Biochemist: Which surface does this nanobody cover on its target, Arabidopsis RNA polymerase II C-terminal domain phosphatase-like 3 (CPL3)?

Target: FASQKLSLVLDIDHTLLNSAKFNEVESRHEEILRKKEEQDREKPYRHLFRFLHMGMWTKLRPGIWNFLEKASKLYELHLYTMGNKLYATEMAKLLDPKGVLFNGRVISKGDDGDPLDGDERVPKSKDLEGVMGMESSVVIIDDSVRVWPQHKMNLIAVERYLYFPCSRRQFGLLGPSLLEL

Starting nanobody: EVQLVESGGGLVQPGGSLTLSCAASGFTFSSYWLAWYRQAPGKKRELVAGISYGGSTVYMDSVKGRFTISRDNAKNSVYLQMNSLRAEDTAVYYCATYERPYSGEYFDYWGQGTLVTVSS

The two are predicted to dock like this:
Amino acid sequence: FASQKLSLVLDIDHTLLNSAKFNEVESRHEEILRKKEEQDREKPYRHLFRFLHMGMWTKLRPGIWNFLEKASKLYELHLYTMGNKLYATEMAKLLDPKGVLFNGRVISKGDDGDPLDGDERVPKSKDLEGVMGMESSVVIIDDSVRVWPQHKMNLIAVERYLYFPCSRRQFGLLGPSLLEL
Amino acid sequence: EVQLVESGGGLVQPGGSLTLSCAASGFTFSSYWLAWYRQAPGKKRELVAGISYGGSTVYMDSVKGRFTISRDNAKNSVYLQMNSLRAEDTAVYYCATYERPYSGEYFDYWGQGTLVTVSS
Repeated sequence: FASQKLSLVLDIDHTLLNSAKFNEVESRHEEILRKKEEQDREKPYRHLFRFLHMGMWTKLRPGIWNFLEKASKLYELHLYTMGNKLYATEMAKLLDPKGVLFNGRVISKGDDGDPLDGDERVPKSKDLEGVMGMESSVVIIDDSVRVWPQHKMNLIAVERYLYFPCSRRQFGLLGPSLLEL
Repeated sequence: EVQLVESGGGLVQPGGSLTLSCAASGFTFSSYWLAWYRQAPGKKRELVAGISYGGSTVYMDSVKGRFTISRDNAKNSVYLQMNSLRAEDTAVYYCATYERPYSGEYFDYWGQGTLVTVSS
């Protein structure tokens, strides 16, 4: 055949899931979350996780398991995050517990840079370096357009997934979060 | 004022051991992820090991089984135990902190580094 399977590059945070540190969750919300997590634990496809070893809550976007199953049949899946390698590794394990979706195709940018580099205050960006295949055969799903300065024709921008109140505040949004509804 | 001070670097024979320490001050230590990075001359900086608030760890493949990261929140310190050292481990080692390792914000704080030389 003339070409391989198309590549699908998936952002993690606010695209597939939303994470929040324990100390950013109010006590009244944590009580609600613990009850929801216990109920969710009994389901075959979990969406809410309390990670003691990470010190955080993680909520998966509705429909993610069906999406990943179907997308894996059509695309070579890549995870691509601005987060660090430790976080990216844990989220990849969470999203792919059998190790059959990503096969090491996990890119994390949060560890890049030189301590002496004078541009560490310039916002980091993503590019397709390290993503195999022709650029024209890559599809990108990300909630942030600005992090893709060069590959806008490949980008499908999605609405930000903001489950936790602290995540809404991070983006300057008022009113209740999805947790609060 | 935030400070990260690395210590414990030096010259060691191949197969030897060193313990690196990073003492932190000026912030709430238990709320941050900690990491050790290294940079050899002419090479890009690379993550060596990381440890989360809850103690979860990650290691680069070439150091797994030889290096151990740990943290002591009571002493505001993070450690890197380096065993079975090899010439390719020669680098300046840096301690760094992250408040939000998932958001892509740049590193909050870095130390000045400590040199590790593995040579006969």

Structural biologist: The site spans helices, strands and loops, mixing hydrophobic, polar and charged side chains. Every structure and binding change here is a computational prediction, not an observation. Numbering is sequential along each chain, and each mutant is compared with its parent, the best nanobody so far.

Biochemist: So if I introduce P101S and F107T in CDR3, where the starting contacts are uncertain, does binding go down?

Structural biologist: Yes, predicted binding drops. Neither parent nor mutant docks convincingly, so contacts cannot say why.

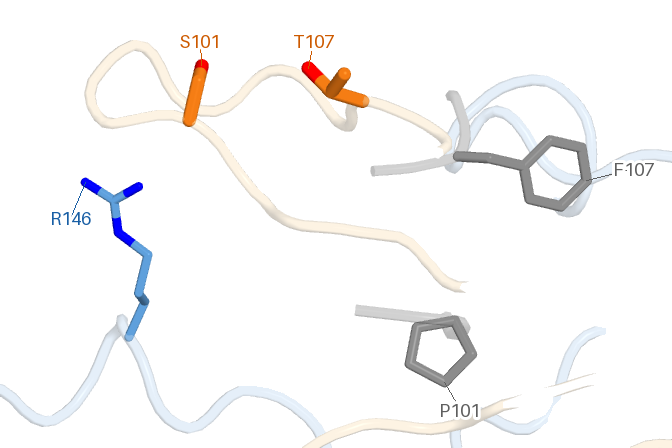
P101S and F107T near target R146, with the parent overlaid on the new pose, old side chains gray, new ones orange and target residues blue. Here and below, any dashes link polar atoms that lie close in one sampled model; the text goes by what most predictions agree on, which may be fewer bonds.

Biochemist: With S52L and G55Y in CDR2 and Y102H in CDR3, again without known contacts, is it stronger or weaker?

Structural biologist: Neither; it is predicted to be comparable. Its placement remains uncertain, and the parent stays.

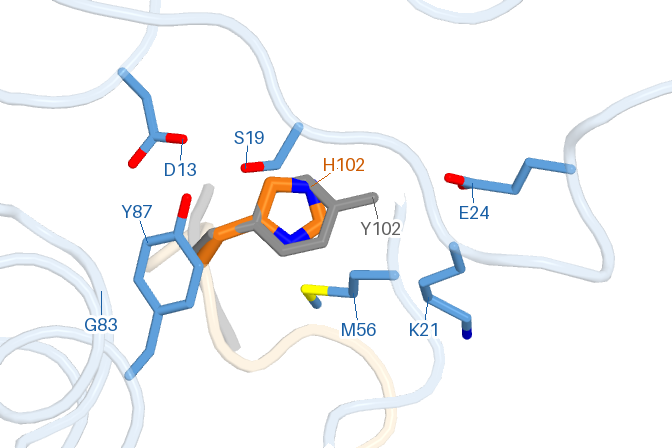
Y102H among target S19, K21, E24, M56 and Y87.

Biochemist: What do you expect from Y98V, P101S and G104E in that parent's CDR3?

Structural biologist: Likely impaired binding, with no reliable structure to explain it.

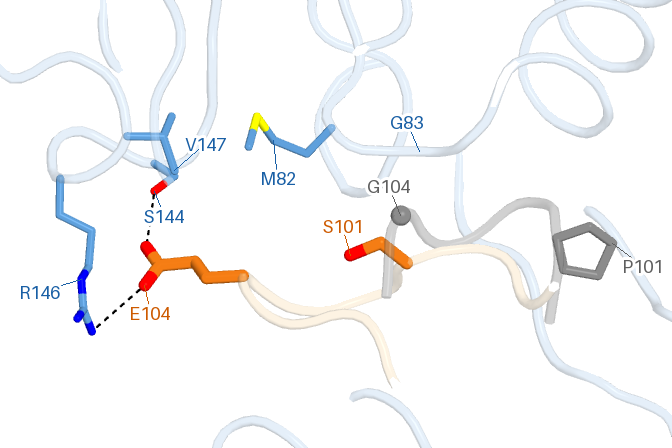
G104E and P101S near target M82, G83 and R146, with the parent overlaid on the new pose.

Biochemist: Is the CDR3 mutant with R100Y, S103R and Y106T worth pursuing?

Structural biologist: No, it is predicted to bind worse. It also lacks a trustworthy pose, leaving the cause open.

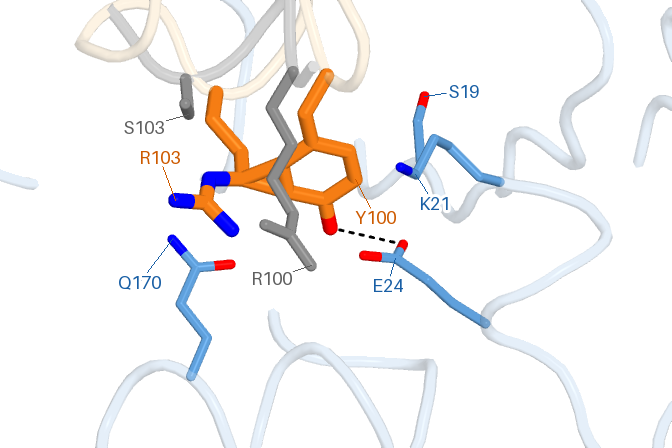
S103R and R100Y with target S19, K21, E24 and Q170.

Biochemist: If I combine R100Y with S52Y and Y53S in CDR2, still on the starting nanobody, does binding go down?

Structural biologist: No, predicted binding goes up, and this becomes the parent. A credible pose emerges: binder Y52 lies against target H53, M54, L86 and E90, hydrogen-bonding to E90. Binder S53 bonds to the target's M54 backbone, while Y100 only grazes target K21 and E24. Tyrosine plausibly suits this patch, offering a ring for packing and a hydroxyl for the carboxylate, though no mutation is isolated.

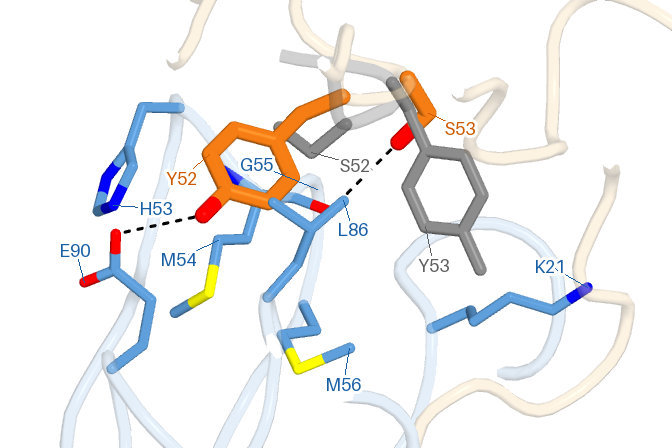
S52Y and Y53S beside target H53, M54, L86 and E90.

Biochemist: In CDR1, S31 now hydrogen-bonds to target N23. In CDR3, Y98 rests on target N84, and G104 brushes target M82, G83 and K124. Would S31E, Y98V and G104E make a stronger or weaker binder?

Structural biologist: Far weaker, by prediction, with no dependable pose. Glutamate may be too bulky or charged for the glycine's place, but the three effects are entangled.

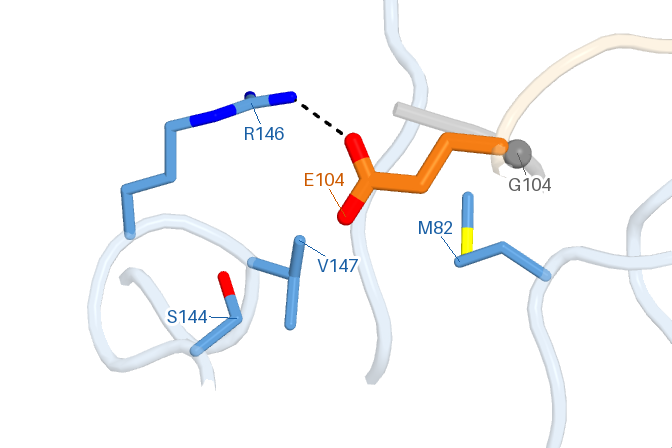
G104E near target M82, S144, R146 and V147.

Biochemist: Binder S53 bonds to target backbone, Y100 makes glancing contact, and F107 leans on target R121. What is expected from S53T, Y100S and F107T?

Structural biologist: Likely improved binding, and all three carry forward. T53 hydrogen-bonds to the backbones of target M54 and G55. Binder S100 and T107 make no lasting contact, but E105 gains a salt bridge to target R146. The added polar contacts may outweigh the lost aromatic packing.

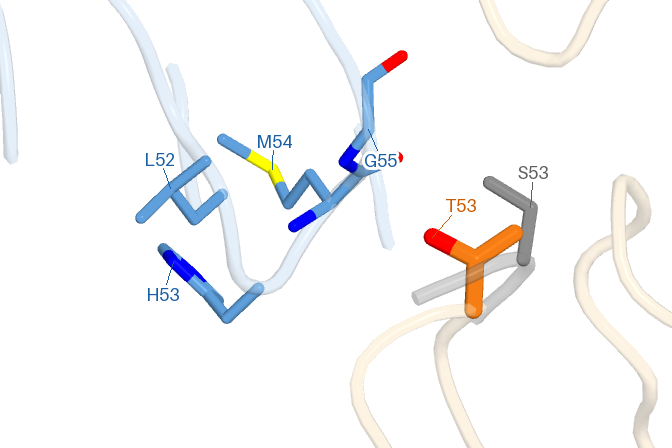
S53T alongside target L52, H53, M54 and G55.

Biochemist: V58 in CDR2 sits against target L86, and S103 skims target M82, G83 and Q170. Is V58Y with S103G worth pursuing?

Structural biologist: Not for binding; the prediction is about the same, so the parent stays. Y58 still meets target L86, and G103 skims target M82 and G83. The pose shifts, and binder Y106 leaves target Q170. The larger ring finds no new partner, perhaps explaining the lack of gain.

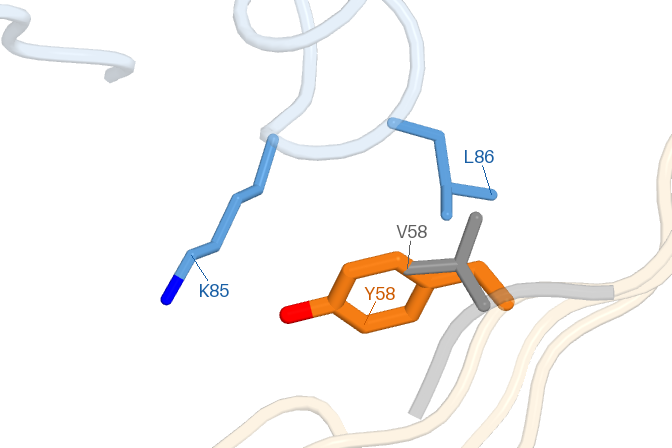
V58Y beside target K85 and L86.

Biochemist: Binder S31 now just grazes target N23, and P101 shares a backbone hydrogen bond with target N84. If I introduce S31D and P101N, does binding go down?

Structural biologist: Yes, predicted binding drops sharply, and the docking becomes unreliable. Proline's rigidity may shape CDR3 for that bond, though S31D could also contribute.

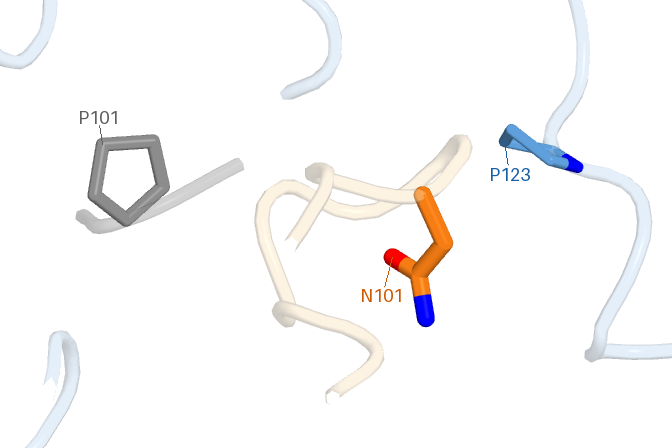
P101N near target P123, with the parent overlaid on the new pose.

Biochemist: Y98 still rests on target N84, and G104 brushes target M82. Stronger or weaker with just Y98V and G104E?

Structural biologist: Much weaker in the prediction, without a convincing pose. This pair therefore does harm without help from other mutations. Possibly the loop needs glycine's small size or flexibility.

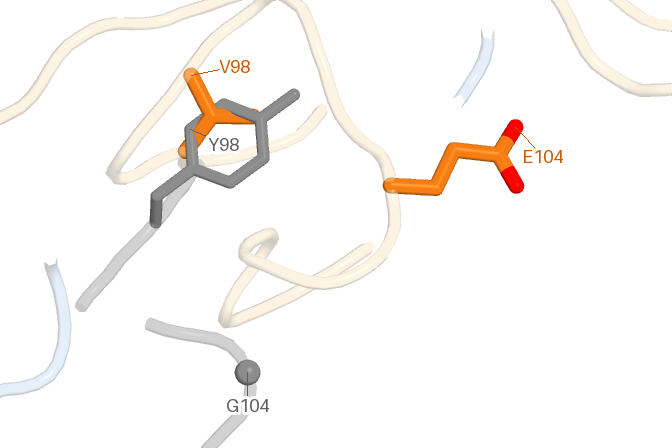
Y98V and G104E, with the parent overlaid on the new pose.

Biochemist: Y102 nestles against target D13, S19, M56 and Y87 and hydrogen-bonds to target E24. Binder P101, S103 and E105 keep the contacts described. What do you expect from P101S, Y102W, S103G and E105G?

Structural biologist: Severely impaired binding is predicted, and no reliable pose remains. Tryptophan lacks tyrosine's hydroxyl and serine loosens the backbone, so either could unseat the loop, but blame cannot be assigned.

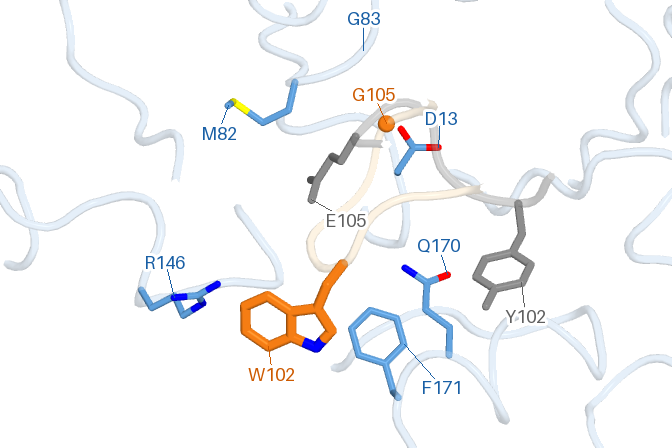
Y102W and E105G near target D13, M82, R146 and Q170, with the parent overlaid on the new pose.

Biochemist: Is a mutant with V58W, Y98V, S100T, S103G and E105G worth pursuing? In the parent, V58 and Y98 meet target L86 and N84 respectively, S100 has no steady partner, S103 touches lightly, and E105 pairs with target R146.

Structural biologist: Yes, it is predicted to bind better and becomes the parent. W58 spans target K85 and L86, and binder P101 gains packing against target Y87. Binder V98 and G103 touch only lightly, while T100 and G105 lack steady partners. The E105 salt bridge goes, as do binder D108's bridge to target K124 and Y106's contact with target Q170.

Broader packing may compensate, though tryptophan cannot take sole credit. Since Y98V, S103G and E105G are tolerated here, suspicion for the earlier losses shifts toward G104E, and toward P101S or Y102W.

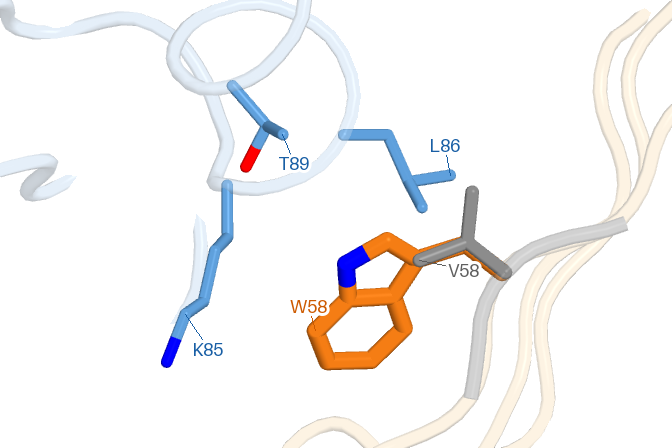
V58W beside target K85, L86 and T89.

Biochemist: G50 in CDR2 just reaches target L86. If I introduce G50M, does binding go down?

Structural biologist: Yes, predicted binding falls steeply, and the nanobody can no longer be placed reliably. Methionine probably finds no room where target L86 is already surrounded by binder side chains.

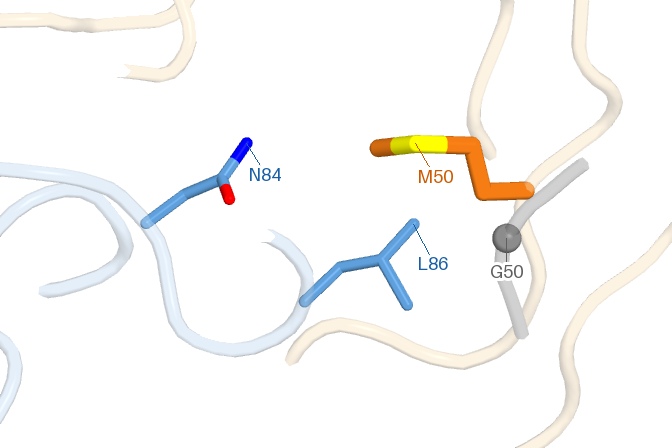
G50M near target N84 and L86.

Biochemist: S31 still grazes target N23. Would S31D alone make a stronger or weaker binder?

Structural biologist: Weaker, as modelled. D31 hydrogen-bonds to target N23, but the pose shifts. Binder T53 gains bonds to target H53, and W58 reaches target T89. Meanwhile, binder E99 loses its backbone bond to target K21, and P101 loses target N84 and Y87. Those CDR3 contacts seem to matter more than the gains.

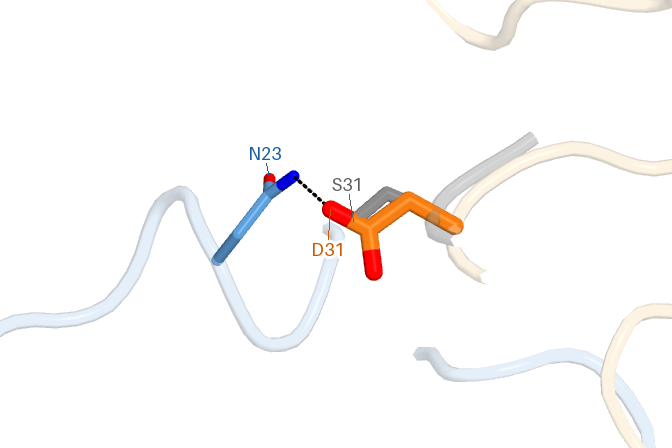
S31D beside target N23.

Biochemist: Which design comes out best?

Structural biologist: The one carrying S52Y, Y53T, V58W, Y98V, R100T, S103G, E105G and F107T. It is predicted to bind far better than the start, with moderate confidence in its interface.

Its sequence: EVQLVESGGGLVQPGGSLTLSCAASGFTFSSYWLAWYRQAPGKKRELVAGIYTGGSTWYMDSVKGRFTISRDNAKNSVYLQMNSLRAEDTAVYYCATVETPYGGGYTDYWGQGTLVTVSS

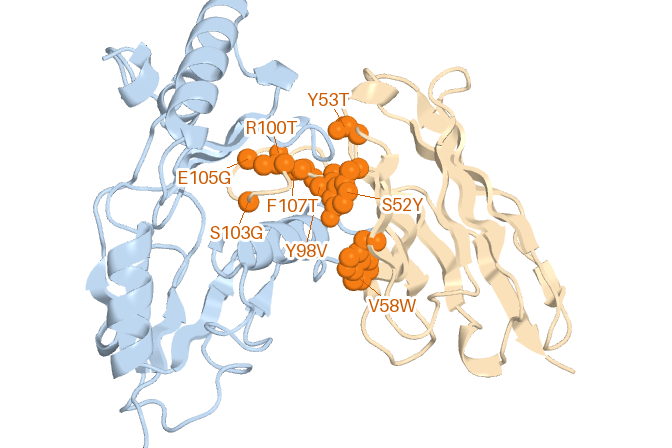
The final complex, with the target pale blue, the binder pale orange and side chains that differ from the start as orange spheres.

Biochemist: So what does this target want from a binder?

Structural biologist: The predictions favor aromatics around target L86: binder W33, Y52 and W58, with Y52 also bonding to target E90. They favor a small hydroxyl-bearing residue at binder position 53 to engage the target's backbone. In CDR3, they favor rigid P101 against target N84 and Y87, and Y102 with its ring on target M56 and Y87 and a hydrogen bond to target E24. Framework Y37, R45 and W110 cover the target's D111 to P115 loop, while binder T107 now meets target R121 and V122.

They argue against bulk at binder position 50, aspartate at 31 and, less directly, glutamate at 104 or replacing P101. Salt bridges appear dispensable, and an extra hydrogen bond seems a poor trade for disturbing CDR3.